The target is a DUF2249 domain-containing protein: MTDIAETRPHIDVRLIPPPERHPRIFGMLHALPPGAAMLITSDHDPRPLQYHLQSNFSGLFGWEYLEQGPEVWRVAIERLNAAAAVGADTGSNCGCGCGGAH

Our starting binder is an antibody Fv: VH: QVQLQQSGPELVKPGASVKMSCKASGYTFTDFWMGWVKQRTGQGLEWIGEIAPEDGSTYYNEKFKDKATLTADKSSNTAYMQLSSLTSEDSAVYFCARLNFVPDLKGGYWGQGTTVTVSS VL: DIELTQSPASLSASVGETVTITCRASGNIGNNLAWYQQKQGKSPQLLVYKASNLADGVPSRFSGSGSGTQYSLKINSLQPEDFGSYYCQHVSLLMRITFGGGTKLEIK

Modelled complex:
């Protein structure tokens, strides 16, 4: 009956070759349940990612700068509640109108 | 005023490589992903991949991961695509484009296209 | 992966007619859908973003609608400059970009 403490997933993209960054970041985003968050550490402001989430998935993700450079950038990305869910592209585990009749 | 200016047409032989360019102006190049799209004569649009110019992060359509290599040069505001091991199936017009929407912006912006002709 | 199915593949219509082009997604895409017009020999031009928002400079005779898996582009009172090809586009959370197969609109 040991409770496993929830640890927010963290990715430090400074340690990841550029071709691997997108698959890892988006894989982690896709797996976030509502109310959970992930952390990104980078050597630059991840503006294209911010714009993608805020433009195409507004209301689904929260974006909070924890550190704003110039050398180190840290961002928390929170999966917002299911009432703000967007289309089926958010994953098979989403409870938000994926048509999951049992 | 956003402009994407692509390099001129290429006539190449099978088995060769070609590298084309897309020079961006009128916006902050590193704030947006640059996409690439293939269109064969009389056919539809195929997405090749995207690049983040700031750090070189890439994401490819699986169909093109062994065909195309995307790079960018922040100092010249220029994105590049190299195509390798060319065959007649690679003869097409290739566009660079900003295909993702952003807050307060209203458009996809496309280059004029680079025609590649692979002659056997 | 999301697939987009456009219909019809081709369409003939006269100037002054109203036409509707459809785009059906293989899953719910949450209005993340754009429409492009491509005239022969030219680059695609954005018409509609986020399913229903007209891009700057697009005439009001164009309109986009839909939700979930079903989307439409309507062109009221066709003009000679409206003939060409039309594509729907989706951007997924994973940054995969998908195009519909296209609809060629020809003058009757």
């Amino acid at each position: 009956m040991t409770d496993i403490a929830e640890t927010r997933p963290h990715i430090d993209v400074r340690l990841i070759p550029p071709p691997e960054r997108h698959p890892r970041i988006f894989g982690m985003l896709h797996a976030l349940p509502p109310g959970a968050a992930m952390l990104i550490t980078s050597d630059h402001d991840p503006r294209p990612l911010q714009y993608h989430l805020q433009s195409n998935f507004s209301g689904l993700f929260g974006w909070e700068y924890l550190e704003q450079g110039p050398e180190v950038w840290r961002v928390a990305i929170e999966r917002l509640n299911a009432a703000a869910a967007v289309g089926a592209d958010t994953g098979s585990n989403c409870g938000c109108g994926c048509g999951g009749a049992h | 005023q956003v402009q994407l200016q692509q390099s001129g047409p290429e006539l190449v032989k099978p088995g060769a490589s070609v590298k084309m360019s897309c020079k961006a102006s009128g916006y902050t190049f590193t704030d947006f992903w640059m996409g690439w799209v293939k269109q064969r004569t009389g056919q539809g649009l195929e997405w090749i991949g995207e690049i983040a110019p700031e750090d070189g992060s890439t994401y490819y359509n699986e169909k093109f991961k062994d065909k195309a290599t995307l790079t960018a040069d922040k100092s010249s505001n220029t994105a590049y695509m190299q195509l390798s091991s060319l065959t007649s199936e690679d003869s097409a017009v290739y566009f660079c484009a900003r295909l993702n929407f952003v807050p307060d912006l209203k458009g996809g912006y496309w280059g004029q296209g680079t025609t590649v002709t692979v002659s056997s | 992966d999301i697939e987009l199915t456009q219909s019809p593949a081709s369409l003939s219509a006269s100037v002054g007619e109203t036409v509707t082009i459809t785009c059906r997604a293989s899953g719910n895409i949450g209005n993340n859908l754009a429409w492009y017009q491509q005239k022969q020999g030219k680059s695609p031009q954005l018409l509609v973003y986020k399913a229903s928002n007209l891009a700057d400079g697009v005439p009001s005779r164009f309109s986009g609608s839909g939700s979930g898996t079903q989307y439409s582009l309507k062109i009221n009172s066709l003009q000679p400059e409206d003939f060409g090809s039309y594509y729907c586009q989706h951007v997924s959370l994973l940054m995969r970009i998908t195009f519909g197969g296209g609809t060629k609109l020809e003058i009757k």

The site is mostly helical. One stretch of the target supplies Arg21, His22, Phe26 and His30, another runs from Arg47 through Tyr51 and His52 to Asn56, and loops add His44 and Phe57. We number sequentially along each chain and label antibody residues VH or VL; all others belong to the target.

Every structure and binding verdict here comes from computation, not measurement. Each variant is built on, and compared with, the best design so far, which we call the incumbent.

## VH F32S + T58V + P103V

We begin with three replacements. VH Phe32 rests against target Tyr51, VH Thr58 grazes Pro18, Pro19 and His22, and VH Pro103 grazes Ser55. Modeling suggests that the binder loses affinity. VH Ser32 only brushes Pro48, while VH Val58 packs on Pro19 and VH Val103 stays marginal. New hydrogen bonds to His44 and Asn56 appear elsewhere, but we cannot tell which replacement outweighs them.

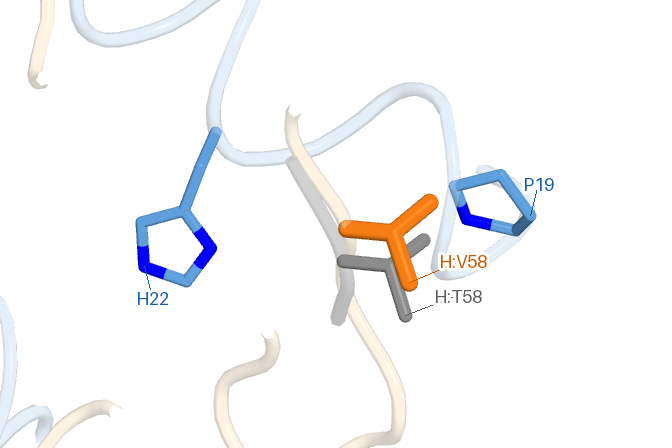
VH T58V near target Pro19 and His22, with the old side chain gray, the new one orange and target residues blue. Only one of the repeated predictions is pictured each time, with dashes for its possible hydrogen bonds; some don't hold up in repeat predictions, and the text doesn't count them.

## VH F32N

Now we change only VH Phe32, the ring against Tyr51. Predicted binding is about the same, so the incumbent stays. The asparagine just skims Pro48 and Tyr51, and VH Trp33 loses Phe26. Apparently a ring is not essential here.

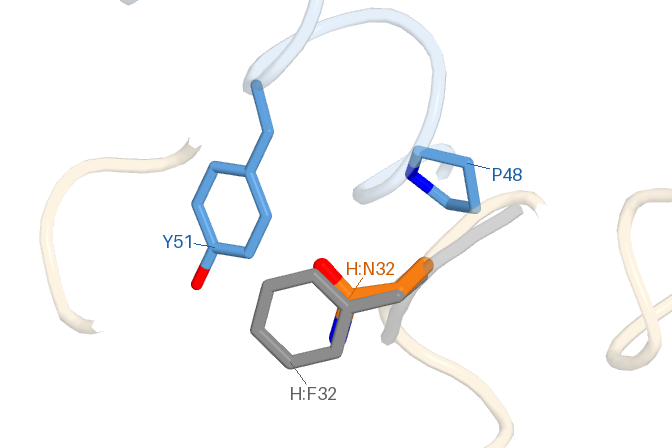
VH F32N beside target Pro48 and Tyr51.

## VH D31L + VH P103D + VL N28F

VH Asp31 forms a salt bridge with Arg47 and packs on Tyr51. VH Pro103 grazes Ser55, and VL Asn28 grazes Gly87 and Ala88. Per the model, this trio probably lowers affinity sharply. The pose shifts, VH Leu31 merely packs on Arg47, and the other two remain peripheral. The missing salt bridge is a suspect, though not isolated here.

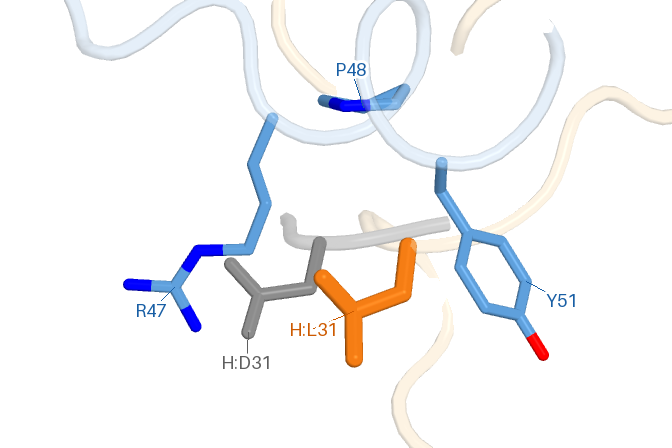
VH D31L with target Arg47, Pro48 and Tyr51.

## VH D31N

Asparagine keeps the shape of VH Asp31, the partner of Arg47, but removes its charge. If we introduce it, binding is expected to weaken. Packing on Tyr51 survives and the salt bridge does not, which suggests that the charge matters.

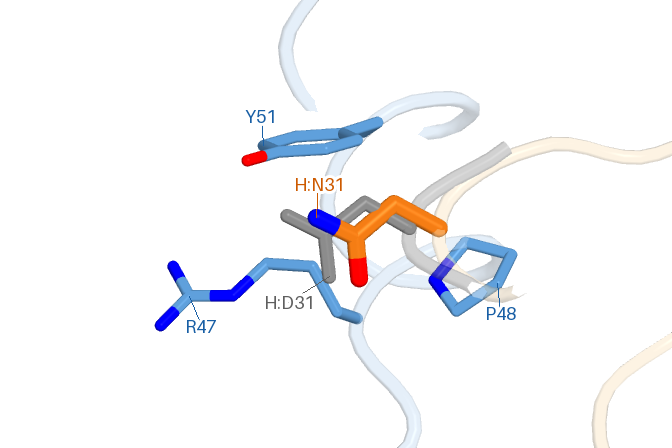
VH D31N with target Arg47, Pro48 and Tyr51.

## VH S57N

VH Ser57, in CDR-H2, sits against His22. Per the model, binding moves downward relative to the incumbent. The asparagine only brushes Pro18, Arg21 and His22; perhaps the larger group cannot settle as closely as serine.

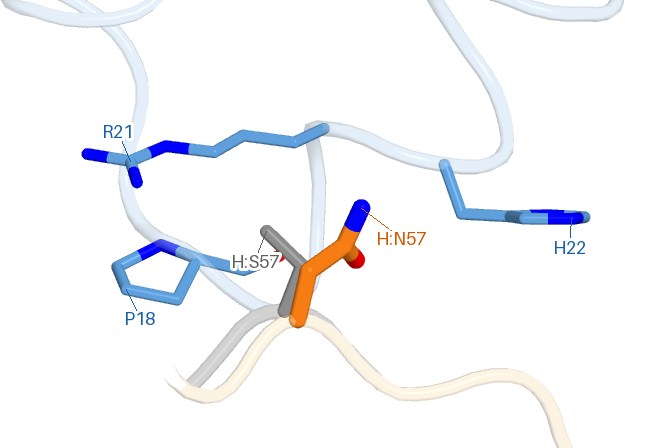
VH S57N near target Pro18, Arg21 and His22.

## VH W33F + VH S57K + VL L94M

All three old residues touch the same target helix: VH Trp33 meets His22 and Phe26, as well as Pro48 beyond it, VH Ser57 meets His22, and VL Leu94 meets Phe26 and His30. This variant is predicted to bind far less avidly than the incumbent. No reliable pose emerges, so we have no contacts with which to assign blame.

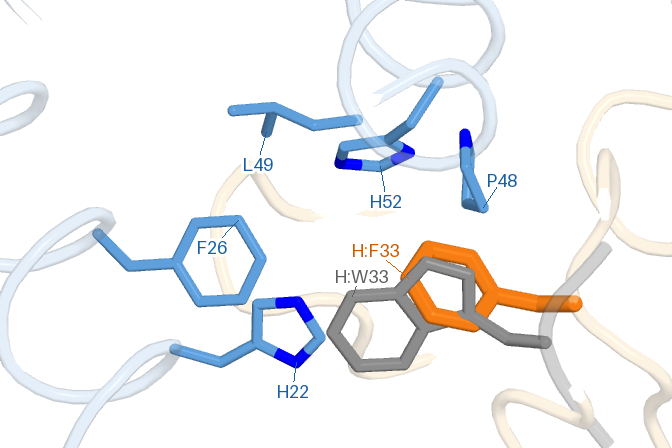
VH W33F among target His22, Phe26, Pro48, Leu49 and His52.

## VH T30V

VH Thr30 lies at the rim, just reaching Pro48. Modeling suggests that valine costs affinity. It grazes Pro48 too, but VH Asp55 loses its packing on His44, so the effect may be indirect.

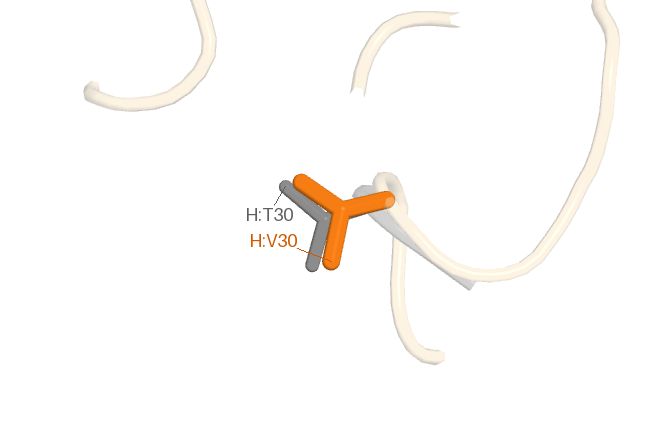
VH T30V, with no target residue close enough to draw.

## VH W33F

Here we shrink VH Trp33, which spans His22, Phe26 and Pro48, on its own. Predicted binding is stronger, and this becomes the incumbent. Phenylalanine keeps His22 and Pro48 and trades Phe26 for Leu49, although VL Asn32 loses a hydrogen bond to the Asn56 backbone. The smaller ring may fit better between the helices. Notice that the earlier triple concealed this benefit.

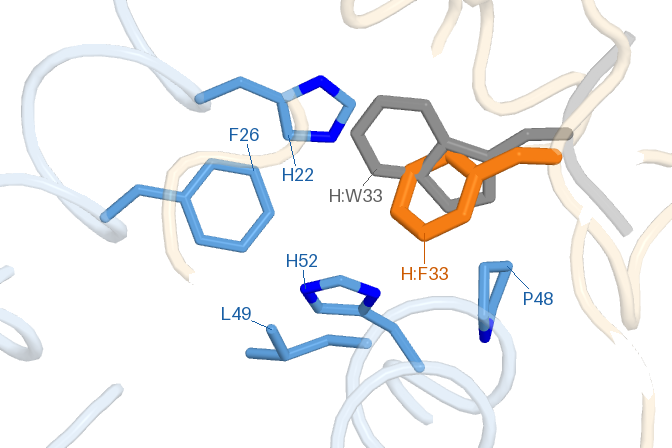
VH W33F among target His22, Phe26, Pro48, Leu49 and His52.

## VH T58I

VH Thr58 lightly touches Pro18, Pro19, His22 and Pro23. Per the model, isoleucine probably lowers affinity. Its own contacts stay faint. The hydrogen bond from VL Asn32 returns, but VH Phe33 loses Leu49 and VH Val102 loses Tyr51. A hydrophobic group here may disturb packing elsewhere.

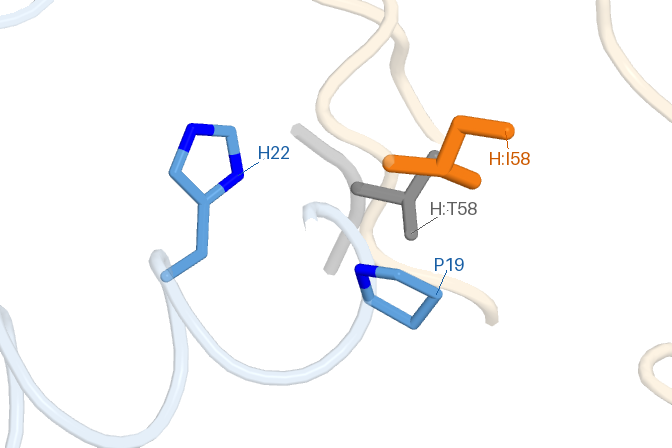
VH T58I near target Pro19 and His22.

## VL L94Y

Over in CDR-L3, VL Leu94 now leans on Phe26. If we introduce tyrosine, binding is expected to stay about the same, and we keep leucine. The tyrosine packs on Phe26 and His30 and hydrogen-bonds to His30, while neighbors gain contacts too. Those additions leave the flat outcome unexplained.

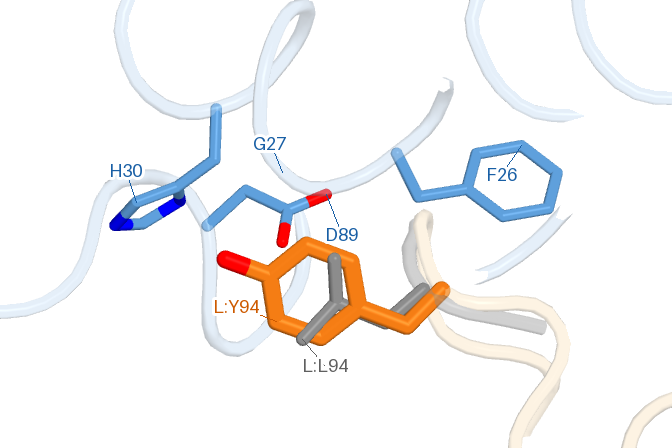
VL L94Y with target Phe26, Gly27, His30 and Asp89.

## VH D31L + VH V102L + VL M95S

In the incumbent, VH Asp31 packs on Arg47 and Tyr51, VH Val102 on Tyr51, and VL Met95 on Phe26 and His52. Per the model, binding moves steeply downward. The complex cannot be placed with confidence. Removing both an acid and a hydrophobic anchor could be responsible, but we cannot separate the effects.

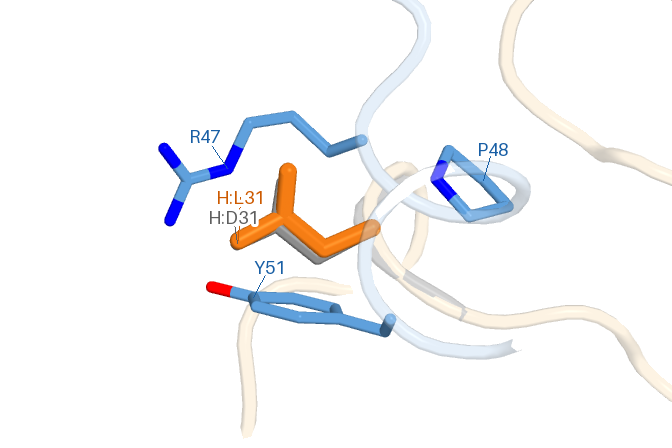
VH D31L, laid onto the earlier design's pose, with target Arg47, Pro48 and Tyr51.

## VH D31N revisited

We return to VH Asp31, against Arg47 and Tyr51, now with VH Phe33 in place. The variant is predicted to bind less avidly than the incumbent. Asparagine keeps both contacts, so the inference again points to charge: an acid near Arg47 may help even without a distinct salt bridge.

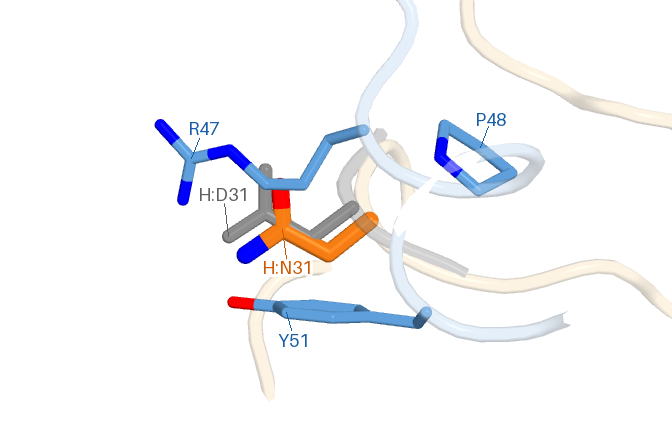
VH D31N beside target Arg47, Pro48 and Tyr51.

## VL L94G

This replacement removes the side chain of VL Leu94, which lies against Phe26. Modeling suggests that the binder gains affinity, and we carry glycine forward. It hardly reaches Phe26, so contacts do not explain the gain. Since tyrosine's extra contacts bring no predicted benefit, backbone freedom may matter more here than packing.

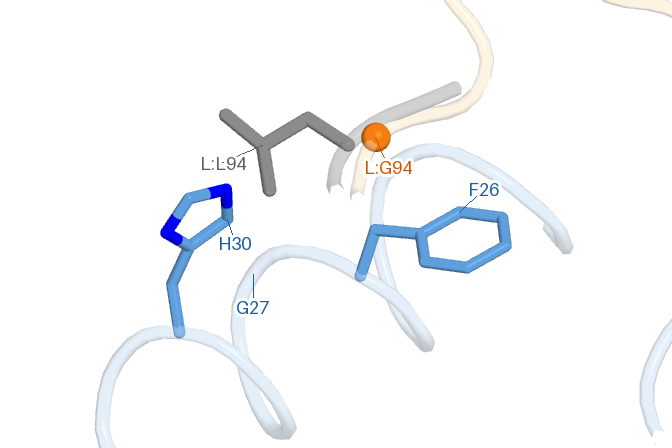
VL L94G near target Phe26, Gly27 and His30.

## VH L99F + VH V102D + VL G30N

Of these three, only VH Val102 has a steady partner, Tyr51; VH Leu99 and VL Gly30 have none. Predicted binding is stronger, and all three enter the incumbent. None of the new side chains holds the target steadily, but the pose shifts. The VL Gly94 backbone gains a hydrogen bond to His22, while VH Phe33 leaves His22 and VH Phe101 loses its backbone bond to Ser55. The benefit may come from this reseating, and we can credit only the set.

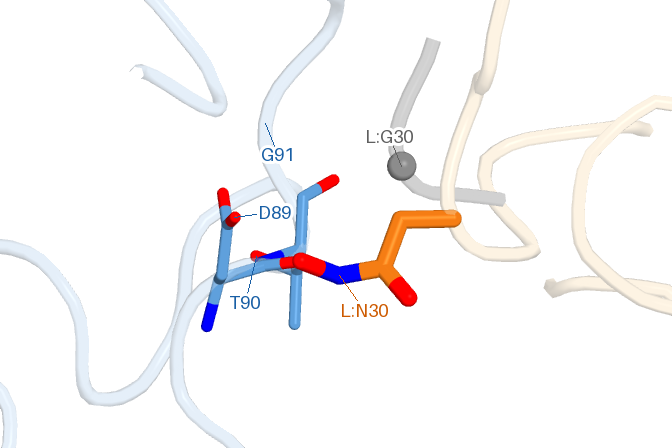
VL G30N near target Asp89, Thr90 and Gly91.

## VL H90N

VL His90, at the base of CDR-L3, makes no lasting target contact. Per the model, asparagine probably leaves affinity unchanged, so histidine stays. The pose moves, but the new residue also finds no partner, consistent with a tolerant position.

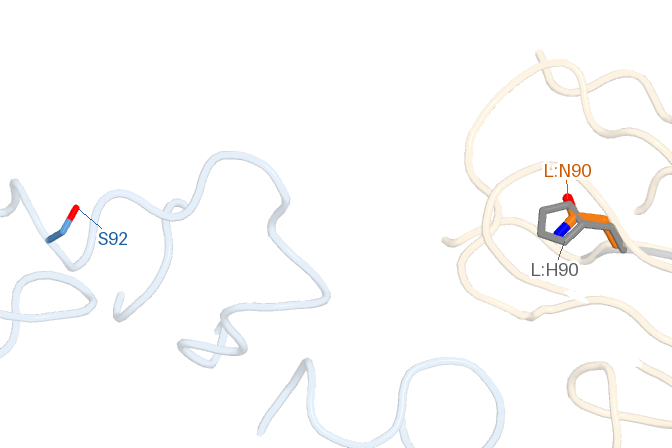
VL H90N near target Ser92.

## VH F32M

VH Phe32 still rests on Tyr51. If we introduce methionine, binding is expected to weaken. It too packs on Tyr51, but the pose shifts and VH Leu105 takes over from VH Pro103 against that ring. Asparagine is tolerated in the earlier background, so the rearrangement may matter more than lost aromaticity.

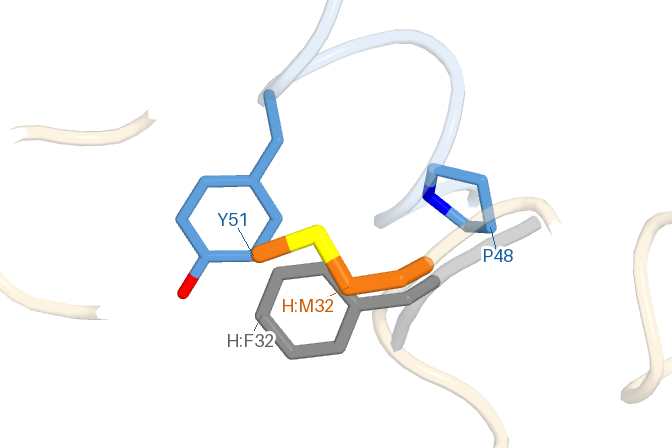
VH F32M beside target Pro48 and Tyr51.

## VH F33I

In the current pose, VH Phe33 packs on Pro48. Per the model, binding with isoleucine moves far downward. No dependable pose is found. Tryptophan and phenylalanine both support one, so this position probably needs a flat ring that a branched side chain cannot mimic.

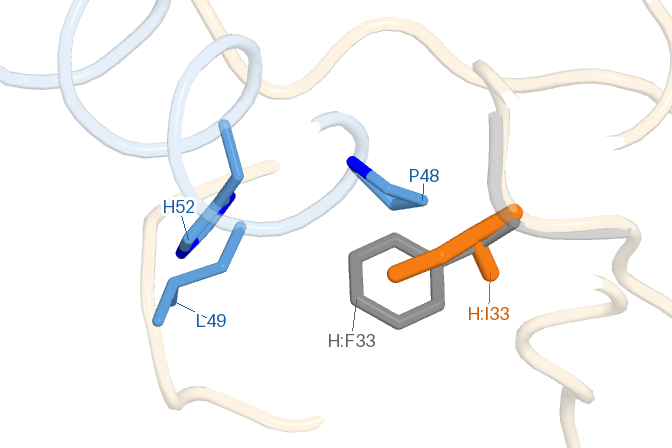
VH F33I, laid onto the earlier design's pose, with target Pro48, Leu49 and His52.

## VH D102L

VH Asp102, in CDR-H3, has no steady target partner. The leucine variant is predicted to bind less avidly than the incumbent. Leucine packs on Tyr51 and Ser55, but the pose shifts and VH Pro103 loses Tyr51. A hydrophobic residue here may compete with a better arrangement of the loop.

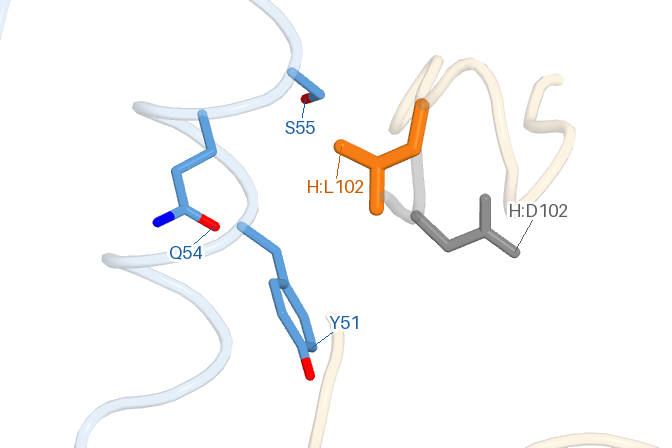
VH D102L, with the old binder laid onto the new pose, near target Tyr51, Gln54 and Ser55.

## What the predictions favor

The best design carries VH W33F + L99F + V102D and VL G30N + L94G. It has a confidently modeled interface and is predicted to bind far better than the start.

Its sequence is: VH: QVQLQQSGPELVKPGASVKMSCKASGYTFTDFFMGWVKQRTGQGLEWIGEIAPEDGSTYYNEKFKDKATLTADKSSNTAYMQLSSLTSEDSAVYFCARFNFDPDLKGGYWGQGTTVTVSS VL: DIELTQSPASLSASVGETVTITCRASGNINNNLAWYQQKQGKSPQLLVYKASNLADGVPSRFSGSGSGTQYSLKINSLQPEDFGSYYCQHVSLGMRITFGGGTKLEIK

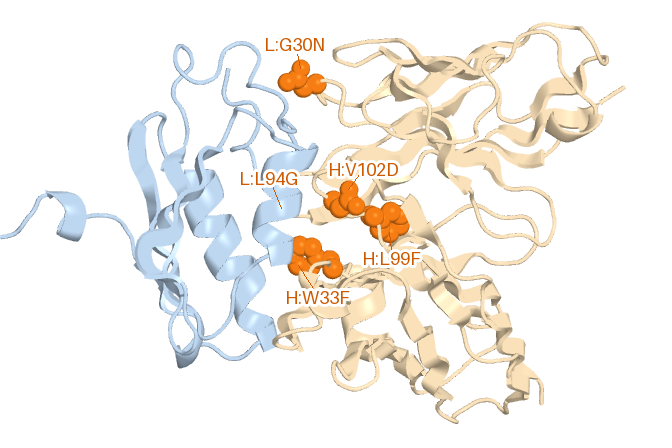
The final complex, with the target pale blue, the binder pale orange and side chains that differ from the start as orange spheres.

So what does this target want? The predictions favor acids facing its arginines: VH Asp31 for Arg47 and, untested by replacement, VH Asp55 for Arg21. They favor an aromatic ring at VH 33 against Pro48, preferably phenylalanine. VH Phe32 and VH Pro103 pack on Tyr51, and VH Tyr59 on His22.

On the light chain, hydrophobic VL Leu93 covers His30, Phe57 and Phe61, and VL Met95 covers His22, Phe26 and His52. The backbone of VL 92 to 94 hydrogen-bonds to His52 and His22, with glycine preferred at VL 94. Polar VL Asn32 and VL Lys50 reach the backbone of Asn56 and Ser55.

The predictions discourage neutralizing VH 31, removing the ring at VH 33, enlarging VH 57, putting methionine at VH 32, or making VH 30, 58 or 102 more hydrophobic. Above all, extra contacts alone do not promise stronger predicted binding here; how the loops sit together seems to count for more.